Scientist: The target is a DUF1876 domain-containing protein from Actinomycetes: MHTTTWSVEIFIGEHEDHTHAEARLTTAKSGRELSGEGTARRNPSDPDVPEIGDELATARALSDLAHKLLETAADDIGSMTHERVHLYR

The starting nanobody is: EVQLVESGGGLVQAGGSLRLSCAASGFTSSDTIFTWYRQAPGKEREWVAAIGSGGGTKYADSVKGRFTISRDNSKNTVYLQMNSLKPEDTAVYYCNVKIIDRALELKSYWGQGTQVTVSS

Co-folded model of the target and the binder:
């Protein structure tokens, strides 16, 4: 049985009426780094409760990261196909 | 359908106490924030107290130390204990819930309000 470990770091910036989050993935395979970003905006007439903004922005950042990870897998498959064509020359 | 029903309002003498309740139904998400707002005649609606799903609370300066927000997740109900009431606390009090849906959008729902009147 083989296992591998990846790490995701979440960076959260809280501003006057919005929160920005970045989810940064570092894979063990090649040291490849991917990031997703998310934001959340608070209505100025609502209480400044950072809890909801942090959670929403983070969830959106993780969703964006997941999408980008799928795009990377598709790109990796395409690169393998392109390399095989070159090798058959 | 999400529904919020406020109760517990009424007429009370200055210095008195009231406890407002907001019974919520129609959702199963635990990631919610309940907020009590109030609106006095001729004024804009303002928030007074909020409580998150993790129990964290926040209070407007005008009510801090006098009002206490709490929630009972088993009954899906939020409360506002109002002590040391002043005539300036007279308003319609509204319950609001904000819910993060599965599409990662923040949805906001309101009750119809309950009148609180504090006589001098």
């Amino acid at each position: 049985m083989h296992t591998t470990t990846w790490s995701v770091e979440i960076f959260i910036g809280e501003h006057e009426d919005h929160t920005h989050a970045e989810a940064r993935l570092t894979t063990a395979k090649s040291g490849r780094e991917l990031s997703g970003e998310g934001t959340a905006r608070r209505n100025p007439s609502d209480p400044d409760v950072p809890e909801i903004g942090d959670e929403l922005a983070t969830a959106r950042a993780l969703s964006d990261l997941a999408h980008k990870l799928l795009e990377t897998a598709a790109d990796d498959i395409g690169s393998m196909t392109h390399e095989r064509v070159h090798l058959y020359r | 359908e999400v529904q919020l029903v406020e109760s517990g309002g009424g007429l009370v003498q200055a210095g008195g106490s009231l406890r407002l309740s907001c019974a919520a139904s129609g959702f199963t998400s635990s990631d919610t924030i309940f907020t009590w707002y109030r609106q006095a005649p001729g004024k804009e609606r303002e928030w007074v107290a909020a409580i998150g799903s993790g129990g964290g609370t926040k209070y407007a300066d005008s009510v801090k130390g006098r009002f206490t927000i709490s929630r009972d997740n088993s009954k899906n109900t939020v409360y506002l204990q109002m002590n040391s009431l002043k005539p300036e606390d007279t308003a319609v009090y509204y319950c609001n819930v904000k819910i993060i849906d599965r599409a990662l959008e923040l949805k906001s729902y309101w009750g119809q309000g309950t009148q609180v009147t504090v006589s001098s």

How does it sit on the target?

Colleague: It has no reliable placement. All structures and binding changes here are computed, not measured. Numbering runs sequentially along each chain rather than by an antibody scheme, and every mutation is in the binder.

Scientist: Would glycine 52 to alanine with serine 53 to arginine, both in CDR2, disrupt binding?

Colleague: No, predicted binding is greatly enhanced, and this becomes the best design so far. A definite pose appears, with Ala52 grazing the target's Val49 and Glu51. Arg53 holds no consistent contact, so the contacts hardly explain the gain.

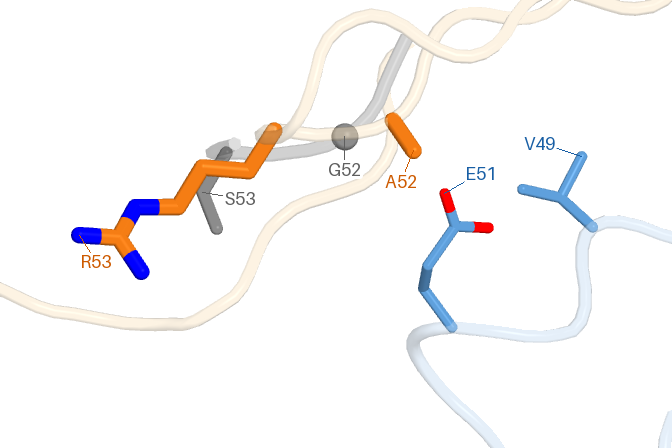
Glycine 52 to alanine and serine 53 to arginine near the target's Val49 and Glu51, with old side chains gray, new ones orange and target residues blue. These views use one predicted model apiece and draw its polar contacts as dashes; a bond that most other predictions lack is treated as absent in the text.

Scientist: How would you characterise the impact of isoleucine 33 to tryptophan in CDR1 with lysine 98 to leucine in CDR3?

Colleague: The modelled bound state is strongly destabilised, so both are dropped. Ile33 rests against the target's Val49 and Ile52, and Lys98 forms a salt bridge with its Asp46. After the change, no clear pose remains. Tryptophan may be too bulky, and leucine cannot pair with an acid.

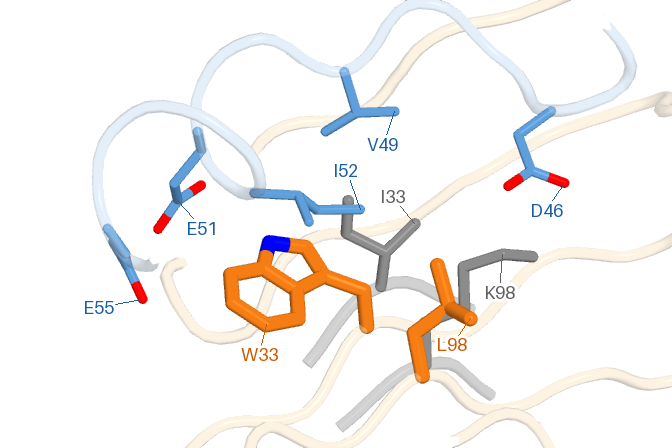
Isoleucine 33 to tryptophan and lysine 98 to leucine, with the target's Asp46, Val49 and Ile52.

Scientist: Rate threonine 35 to tyrosine in CDR1 with glutamate 105 to leucine in CDR3 for affinity.

Colleague: Strongly negative, by prediction, so neither stays. The pose dissolves, taking with it Thr35's contact with the target's Pro47 and Glu105's salt bridge to its Arg60. Crowding or the missing charge could be responsible.

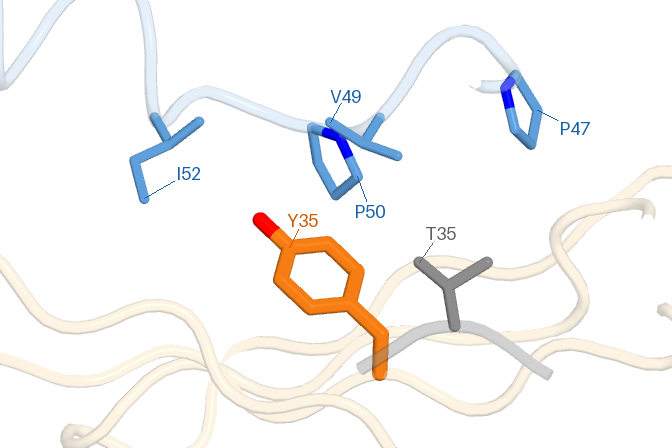
Threonine 35 to tyrosine, with the target's Pro47, Val49, Pro50 and Ile52.

Scientist: Does aspartate 31 to phenylalanine with isoleucine 33 to alanine, both in CDR1, strengthen or weaken the complex?

Colleague: It strengthens the predicted complex, giving a new best design so far. Asp31 lies near the target's Glu55, like charge against like. Phe31 makes no lasting contact but presumably removes that repulsion, and the binder's Arg53 now forms a salt bridge with Glu55. Ala33 gives up the target's Val49 but still meets its Ile52.

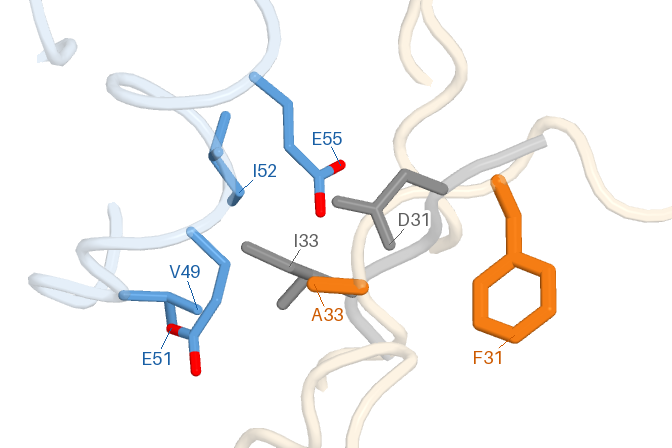
Aspartate 31 to phenylalanine and isoleucine 33 to alanine, with the target's Val49, Ile52 and Glu55.

Scientist: Would threonine 35 to valine with glycine 56 to asparagine, in CDR2, disrupt binding?

Colleague: No, computed binding improves, and this is now the best design so far. Valine keeps threonine's shape and its contact with the target's Pro47, and may suit that nonpolar ring better. Asn56 hydrogen-bonds to the target's Glu51, where glycine offers nothing steady. The binder's Thr32 gains a hydrogen bond to the target's Glu55, while Lys98 loses some packing against the target's Asp46.

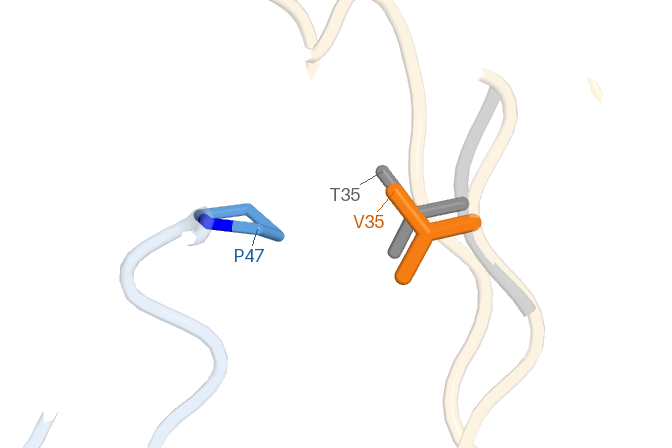
Threonine 35 to valine, with the target's Pro47.

Scientist: How does arginine 53 to asparagine with isoleucine 100 to valine, in CDR3, affect the bound state?

Colleague: It is destabilised in the model, so we keep the previous design. Asn53 loses the salt bridge to the target's Glu55. Ile100 lies against the target's Glu55 and Leu56, but the shorter valine reaches only Leu56. Either loss could matter.

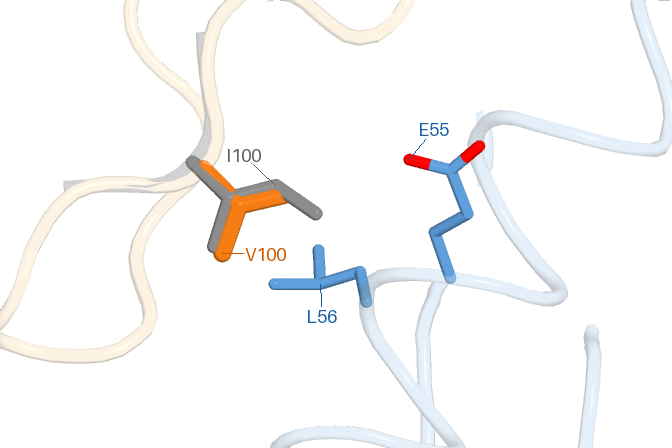
Isoleucine 100 to valine, with the target's Glu55 and Leu56.

Scientist: Rate arginine 53 to serine with asparagine 56 to serine.

Colleague: Null for predicted affinity, most likely, and the best design so far stands. Ser56 preserves the hydrogen bond to the target's Glu51, while Ser53 only brushes its Glu55. That salt bridge seems dispensable here, which casts suspicion on valine in the previous step.

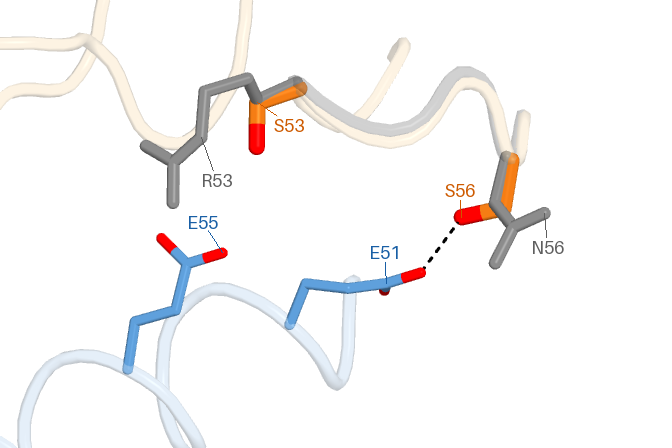
Arginine 53 to serine and asparagine 56 to serine, with the target's Glu51 and Glu55.

Scientist: Does alanine 33 to threonine with leucine 106 to isoleucine, in CDR3, strengthen or weaken the complex?

Colleague: It weakens the modelled complex sharply, so both go. Ile106 adds the target's Leu56 to leucine's contact with its Ile52. But Thr33 only skims the target's Val49 and Ile52, and the binder's Thr32 loses its hold on Ile52 and Glu55. The larger residue may displace CDR1.

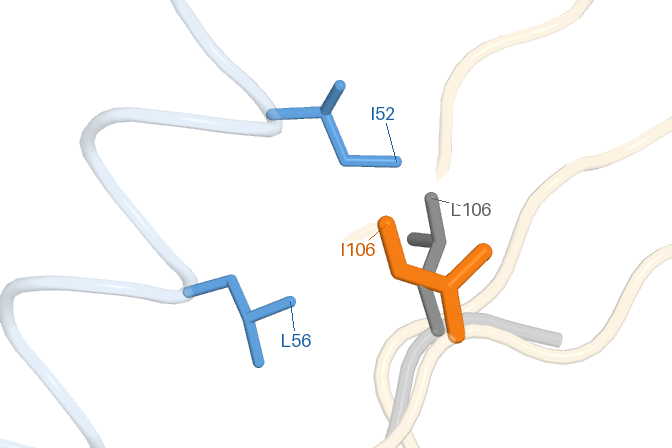
Leucine 106 to isoleucine, with the target's Ile52 and Leu56.

Scientist: Would alanine 33 to serine, again with leucine 106 to isoleucine, disrupt binding?

Colleague: Yes, predicted binding is badly disrupted, and neither is kept. Ser33 hardly meets the target's Ile52, and Ile106 leaves it for neighbouring Leu56. A new backbone hydrogen bond from the binder's Gly54 to the target's Glu51 doesn't compensate. Both steps combine a polar residue at 33 with Ile106, so I can't separate their effects.

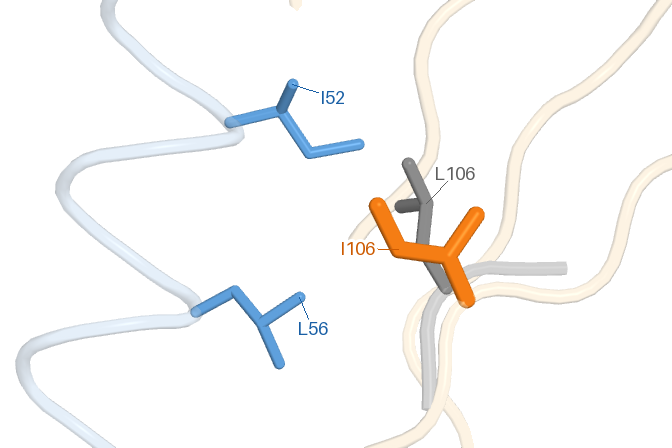
Leucine 106 to isoleucine, beside the target's Ile52 and Leu56.

Scientist: What does valine 35 to threonine with lysine 98 to glycine do to the bound state?

Colleague: It is severely destabilised in the prediction, so we discard both. No dependable pose survives. Earlier designs sit against the target's Pro47 with Thr35, so losing Lys98's salt bridge to the target's Asp46 is the likelier cause.

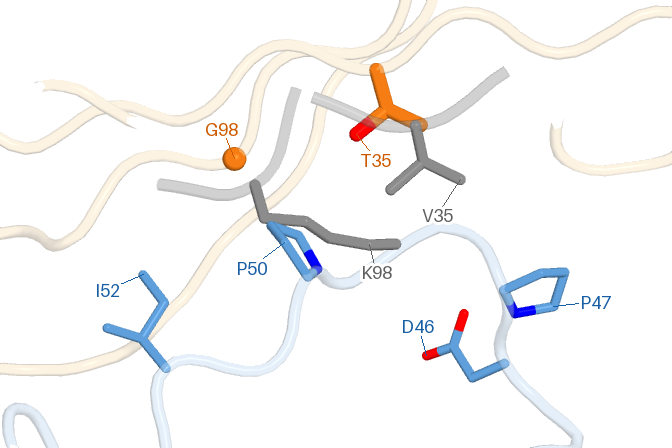
Valine 35 to threonine and lysine 98 to glycine, with the target's Asp46 and Pro47.

Scientist: Rate arginine 53 to methionine with leucine 104 to glycine, in CDR3.

Colleague: Very negative for computed affinity, so neither is adopted. Met53 trades the salt bridge for a glancing contact with the target's Glu55. Gly104 keeps the backbone hydrogen bond to the target's Arg60 but loses leucine's packing on its Ala59 and Arg60. Since serine is tolerated at 53, I suspect the missing leucine.

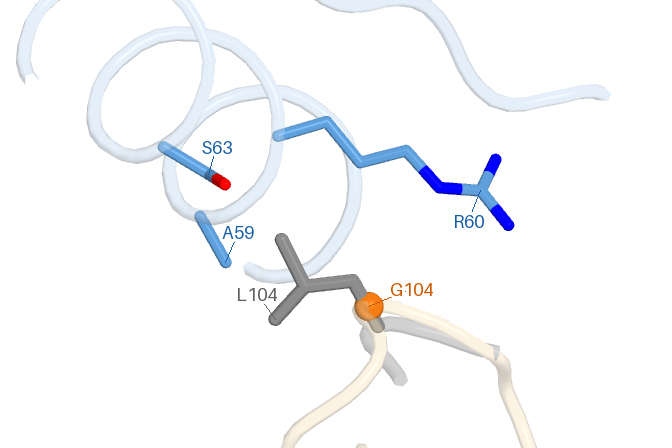
Leucine 104 to glycine, with the target's Ala59, Arg60 and Ser63.

Scientist: Does arginine 53 to leucine with isoleucine 100 to lysine strengthen or weaken the complex?

Colleague: It is predicted to weaken it greatly, and both are rejected. Lys100 still lies against the target's Glu55 and Leu56 and adds a salt bridge to Glu55, but the binder's Leu53 and Thr32 lose their links to that acid. A charge beside the target's leucine may also be costly.

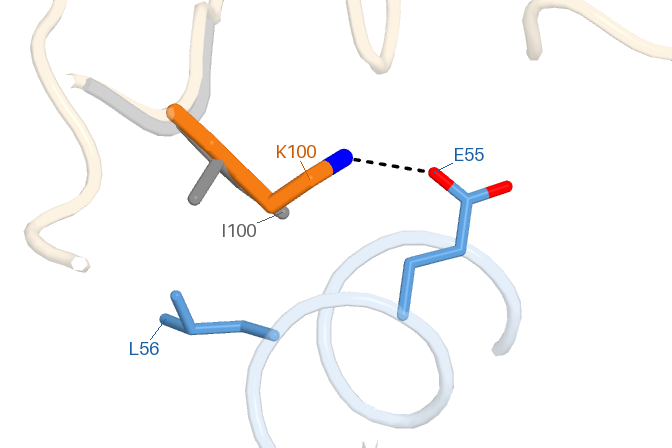
Isoleucine 100 to lysine, with the target's Glu55 and Leu56.

Scientist: Would alanine 33 to isoleucine with asparagine 56 to serine disrupt binding?

Colleague: Yes, heavily in the model, so neither stays. Ile33 still meets the target's Ile52 and Ser56 still bonds to its Glu51, but the binder's Thr32 loses both its contacts. Ser56 is tolerated earlier, which points to bulk at 33.

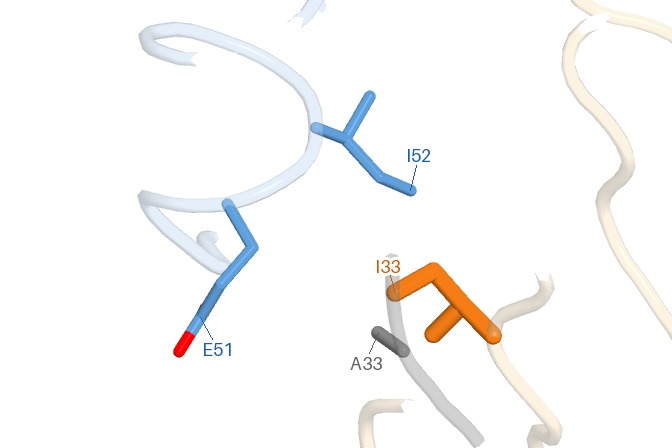
Alanine 33 to isoleucine, with the target's Glu51 and Ile52.

Scientist: How would you characterise isoleucine 100 to serine with leucine 104 to glutamate?

Colleague: The predicted bound state is much less stable, so we leave both behind. Ser100 loses the target's Glu55 and scarcely reaches its Leu56. Glu104 keeps its contacts with the target's Arg60 and hydrogen-bonds to its Ser63, but loses Ala59. That polar gain apparently cannot replace hydrophobic packing along the helix.

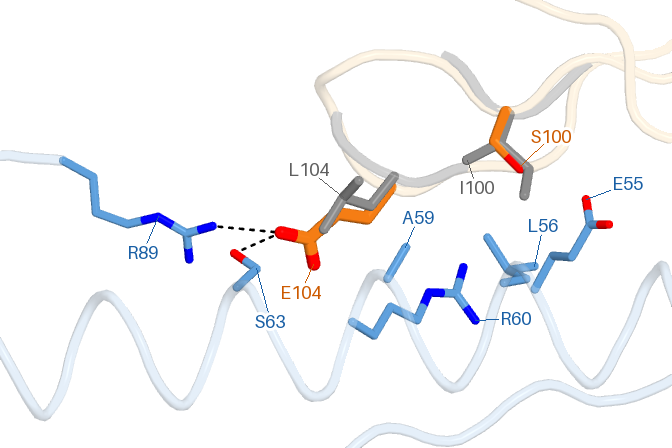
Isoleucine 100 to serine and leucine 104 to glutamate, with the target's Glu55, Leu56, Ala59, Arg60 and Ser63.

Scientist: Rate alanine 33 to arginine with asparagine 56 to phenylalanine.

Colleague: Strongly negative, the model says, and both are dropped. The binder no longer settles into a pose. Arginine probably cannot fit where alanine meets the target's Ile52, and phenylalanine cannot supply asparagine's hydrogen bond to its Glu51.

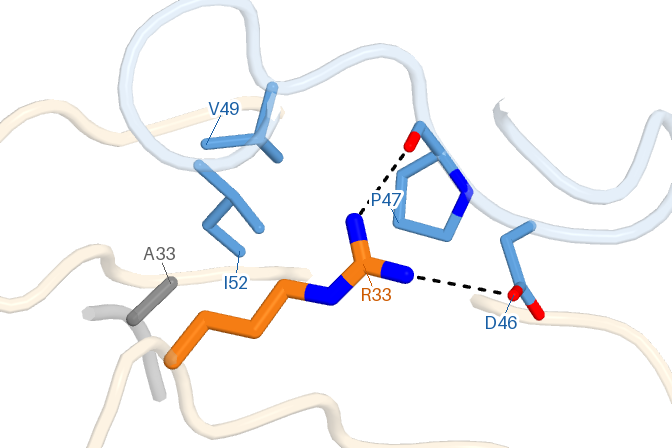
Alanine 33 to arginine, with the target's Asp46, Pro47, Val49 and Ile52.

Scientist: Does alanine 52 to glycine with asparagine 56 to serine strengthen or weaken the complex?

Colleague: Neither, as predicted, so the best design so far remains. Gly52 loses most of alanine's packing on the target's Glu51. However, Ser56 keeps its hydrogen bond there and rests on the target's Pro50, while the binder's Thr32 and its backbone at 54 to 56 add bonds to Glu51. These changes may offset each other.

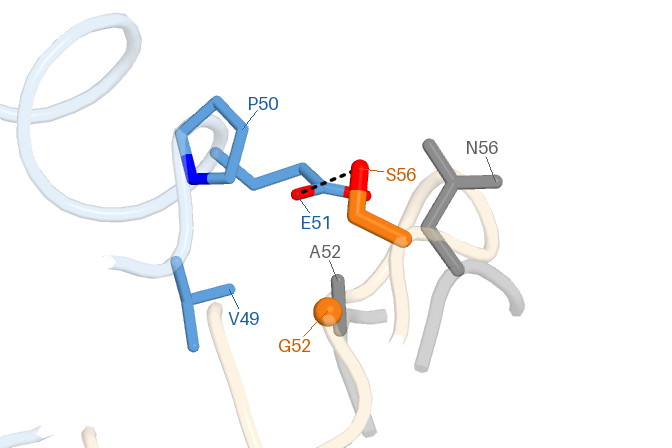
Alanine 52 to glycine and asparagine 56 to serine, with the target's Val49, Pro50 and Glu51.

Scientist: Would asparagine 56 to isoleucine with leucine 106 to phenylalanine disrupt binding?

Colleague: Yes, expected binding falls steeply, so neither is retained. Ile56 touches the target's Glu51 but cannot hydrogen-bond through its side chain. Phe106 keeps the target's Ile52 and adds its Leu56, though more contact need not mean a better fit.

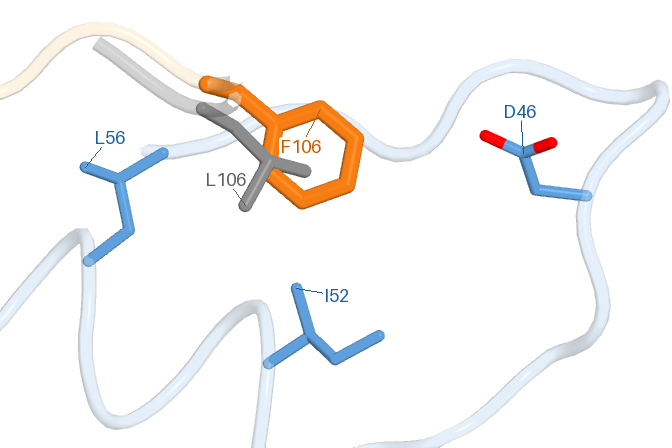
Leucine 106 to phenylalanine, with the target's Asp46, Ile52 and Leu56.

Scientist: What is the impact of isoleucine 100 to tyrosine with glutamate 105 to glutamine?

Colleague: The computed bound state is greatly destabilised, and we keep neither. Tyr100 retains the packing and adds hydrogen bonds to the target's Glu55 and Leu56 backbone. Neutral Gln105 loses the salt bridge and only grazes the target's Arg60. That lost charge pair is a plausible cause, though tyrosine's bulk may contribute.

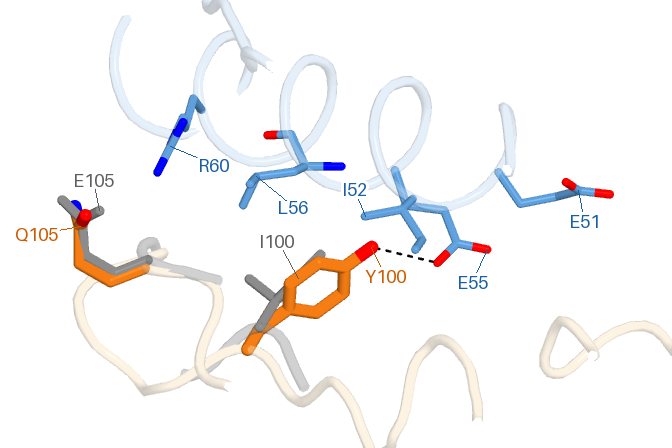
Isoleucine 100 to tyrosine and glutamate 105 to glutamine, with the target's Glu55, Leu56 and Arg60.

Scientist: Rate threonine 32 to isoleucine with valine 35 to glutamate.

Colleague: Strongly negative in the prediction, so both go. No trustworthy pose remains. Isoleucine lacks the hydroxyl Thr32 offers the target's Glu55, and glutamate would put a charge against the target's Pro47, near its acidic Asp46.

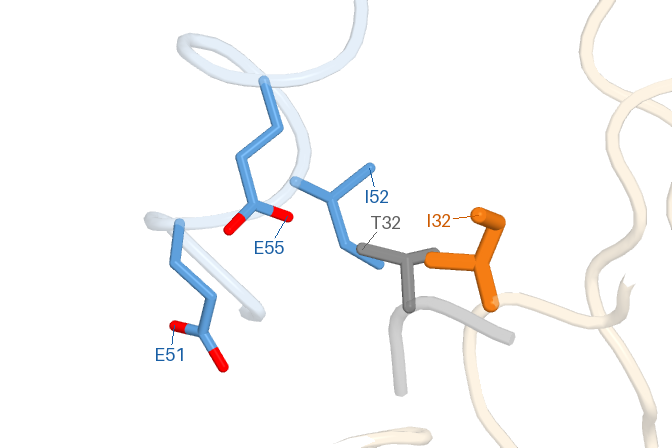
Threonine 32 to isoleucine, with the target's Glu51, Ile52 and Glu55.

Scientist: Which design is best overall?

Colleague: The one from the fifth step, carrying Phe31, Ala33, Val35, Ala52, Arg53 and Asn56. It has a confidently modelled interface and far better predicted binding than the start.

Its sequence is: EVQLVESGGGLVQAGGSLRLSCAASGFTSSFTAFVWYRQAPGKEREWVAAIARGGNTKYADSVKGRFTISRDNSKNTVYLQMNSLKPEDTAVYYCNVKIIDRALELKSYWGQGTQVTVSS

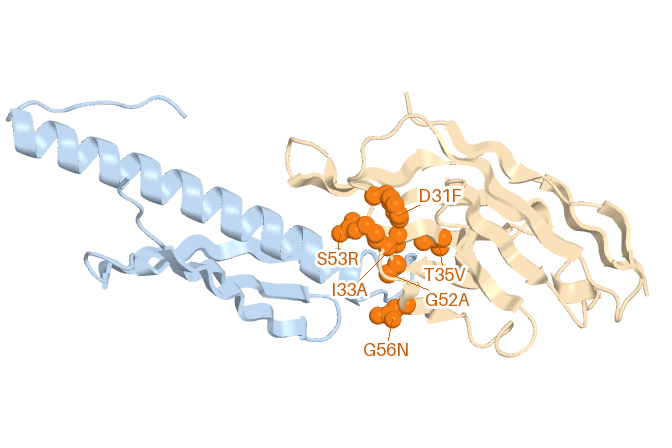
The whole final complex, with the target pale blue, the binder pale orange and side chains that differ from the start as orange spheres.

Scientist: So what does this target want from a binder?

Colleague: The predictions favor charge pairs flanking snug hydrophobic packing, though paired mutations make individual credit uncertain. They favor binder Lys98 opposite the target's Asp46, and binder Glu105 opposite its Arg60. Between them, the binder's Ile100, Leu104 and Leu106 cover the target's helix from Ile52 to Arg60, with little Ala33 against the target's Ile52 and Val35 against its Pro47. The binder's framework Tyr37 and Trp47 also hold that Asp46–Pro47 loop.

The target's Glu51 and Glu55 suit small hydrogen-bond donors, asparagine or serine at binder position 56 and threonine at 32, while Arg53's salt bridge looks optional. The predictions argue against an acid at binder position 31, anything larger than alanine at 33, bulk or charge at 35, removing either flanking charge, and reshaping the three hydrophobic CDR3 side chains, even when that adds contacts.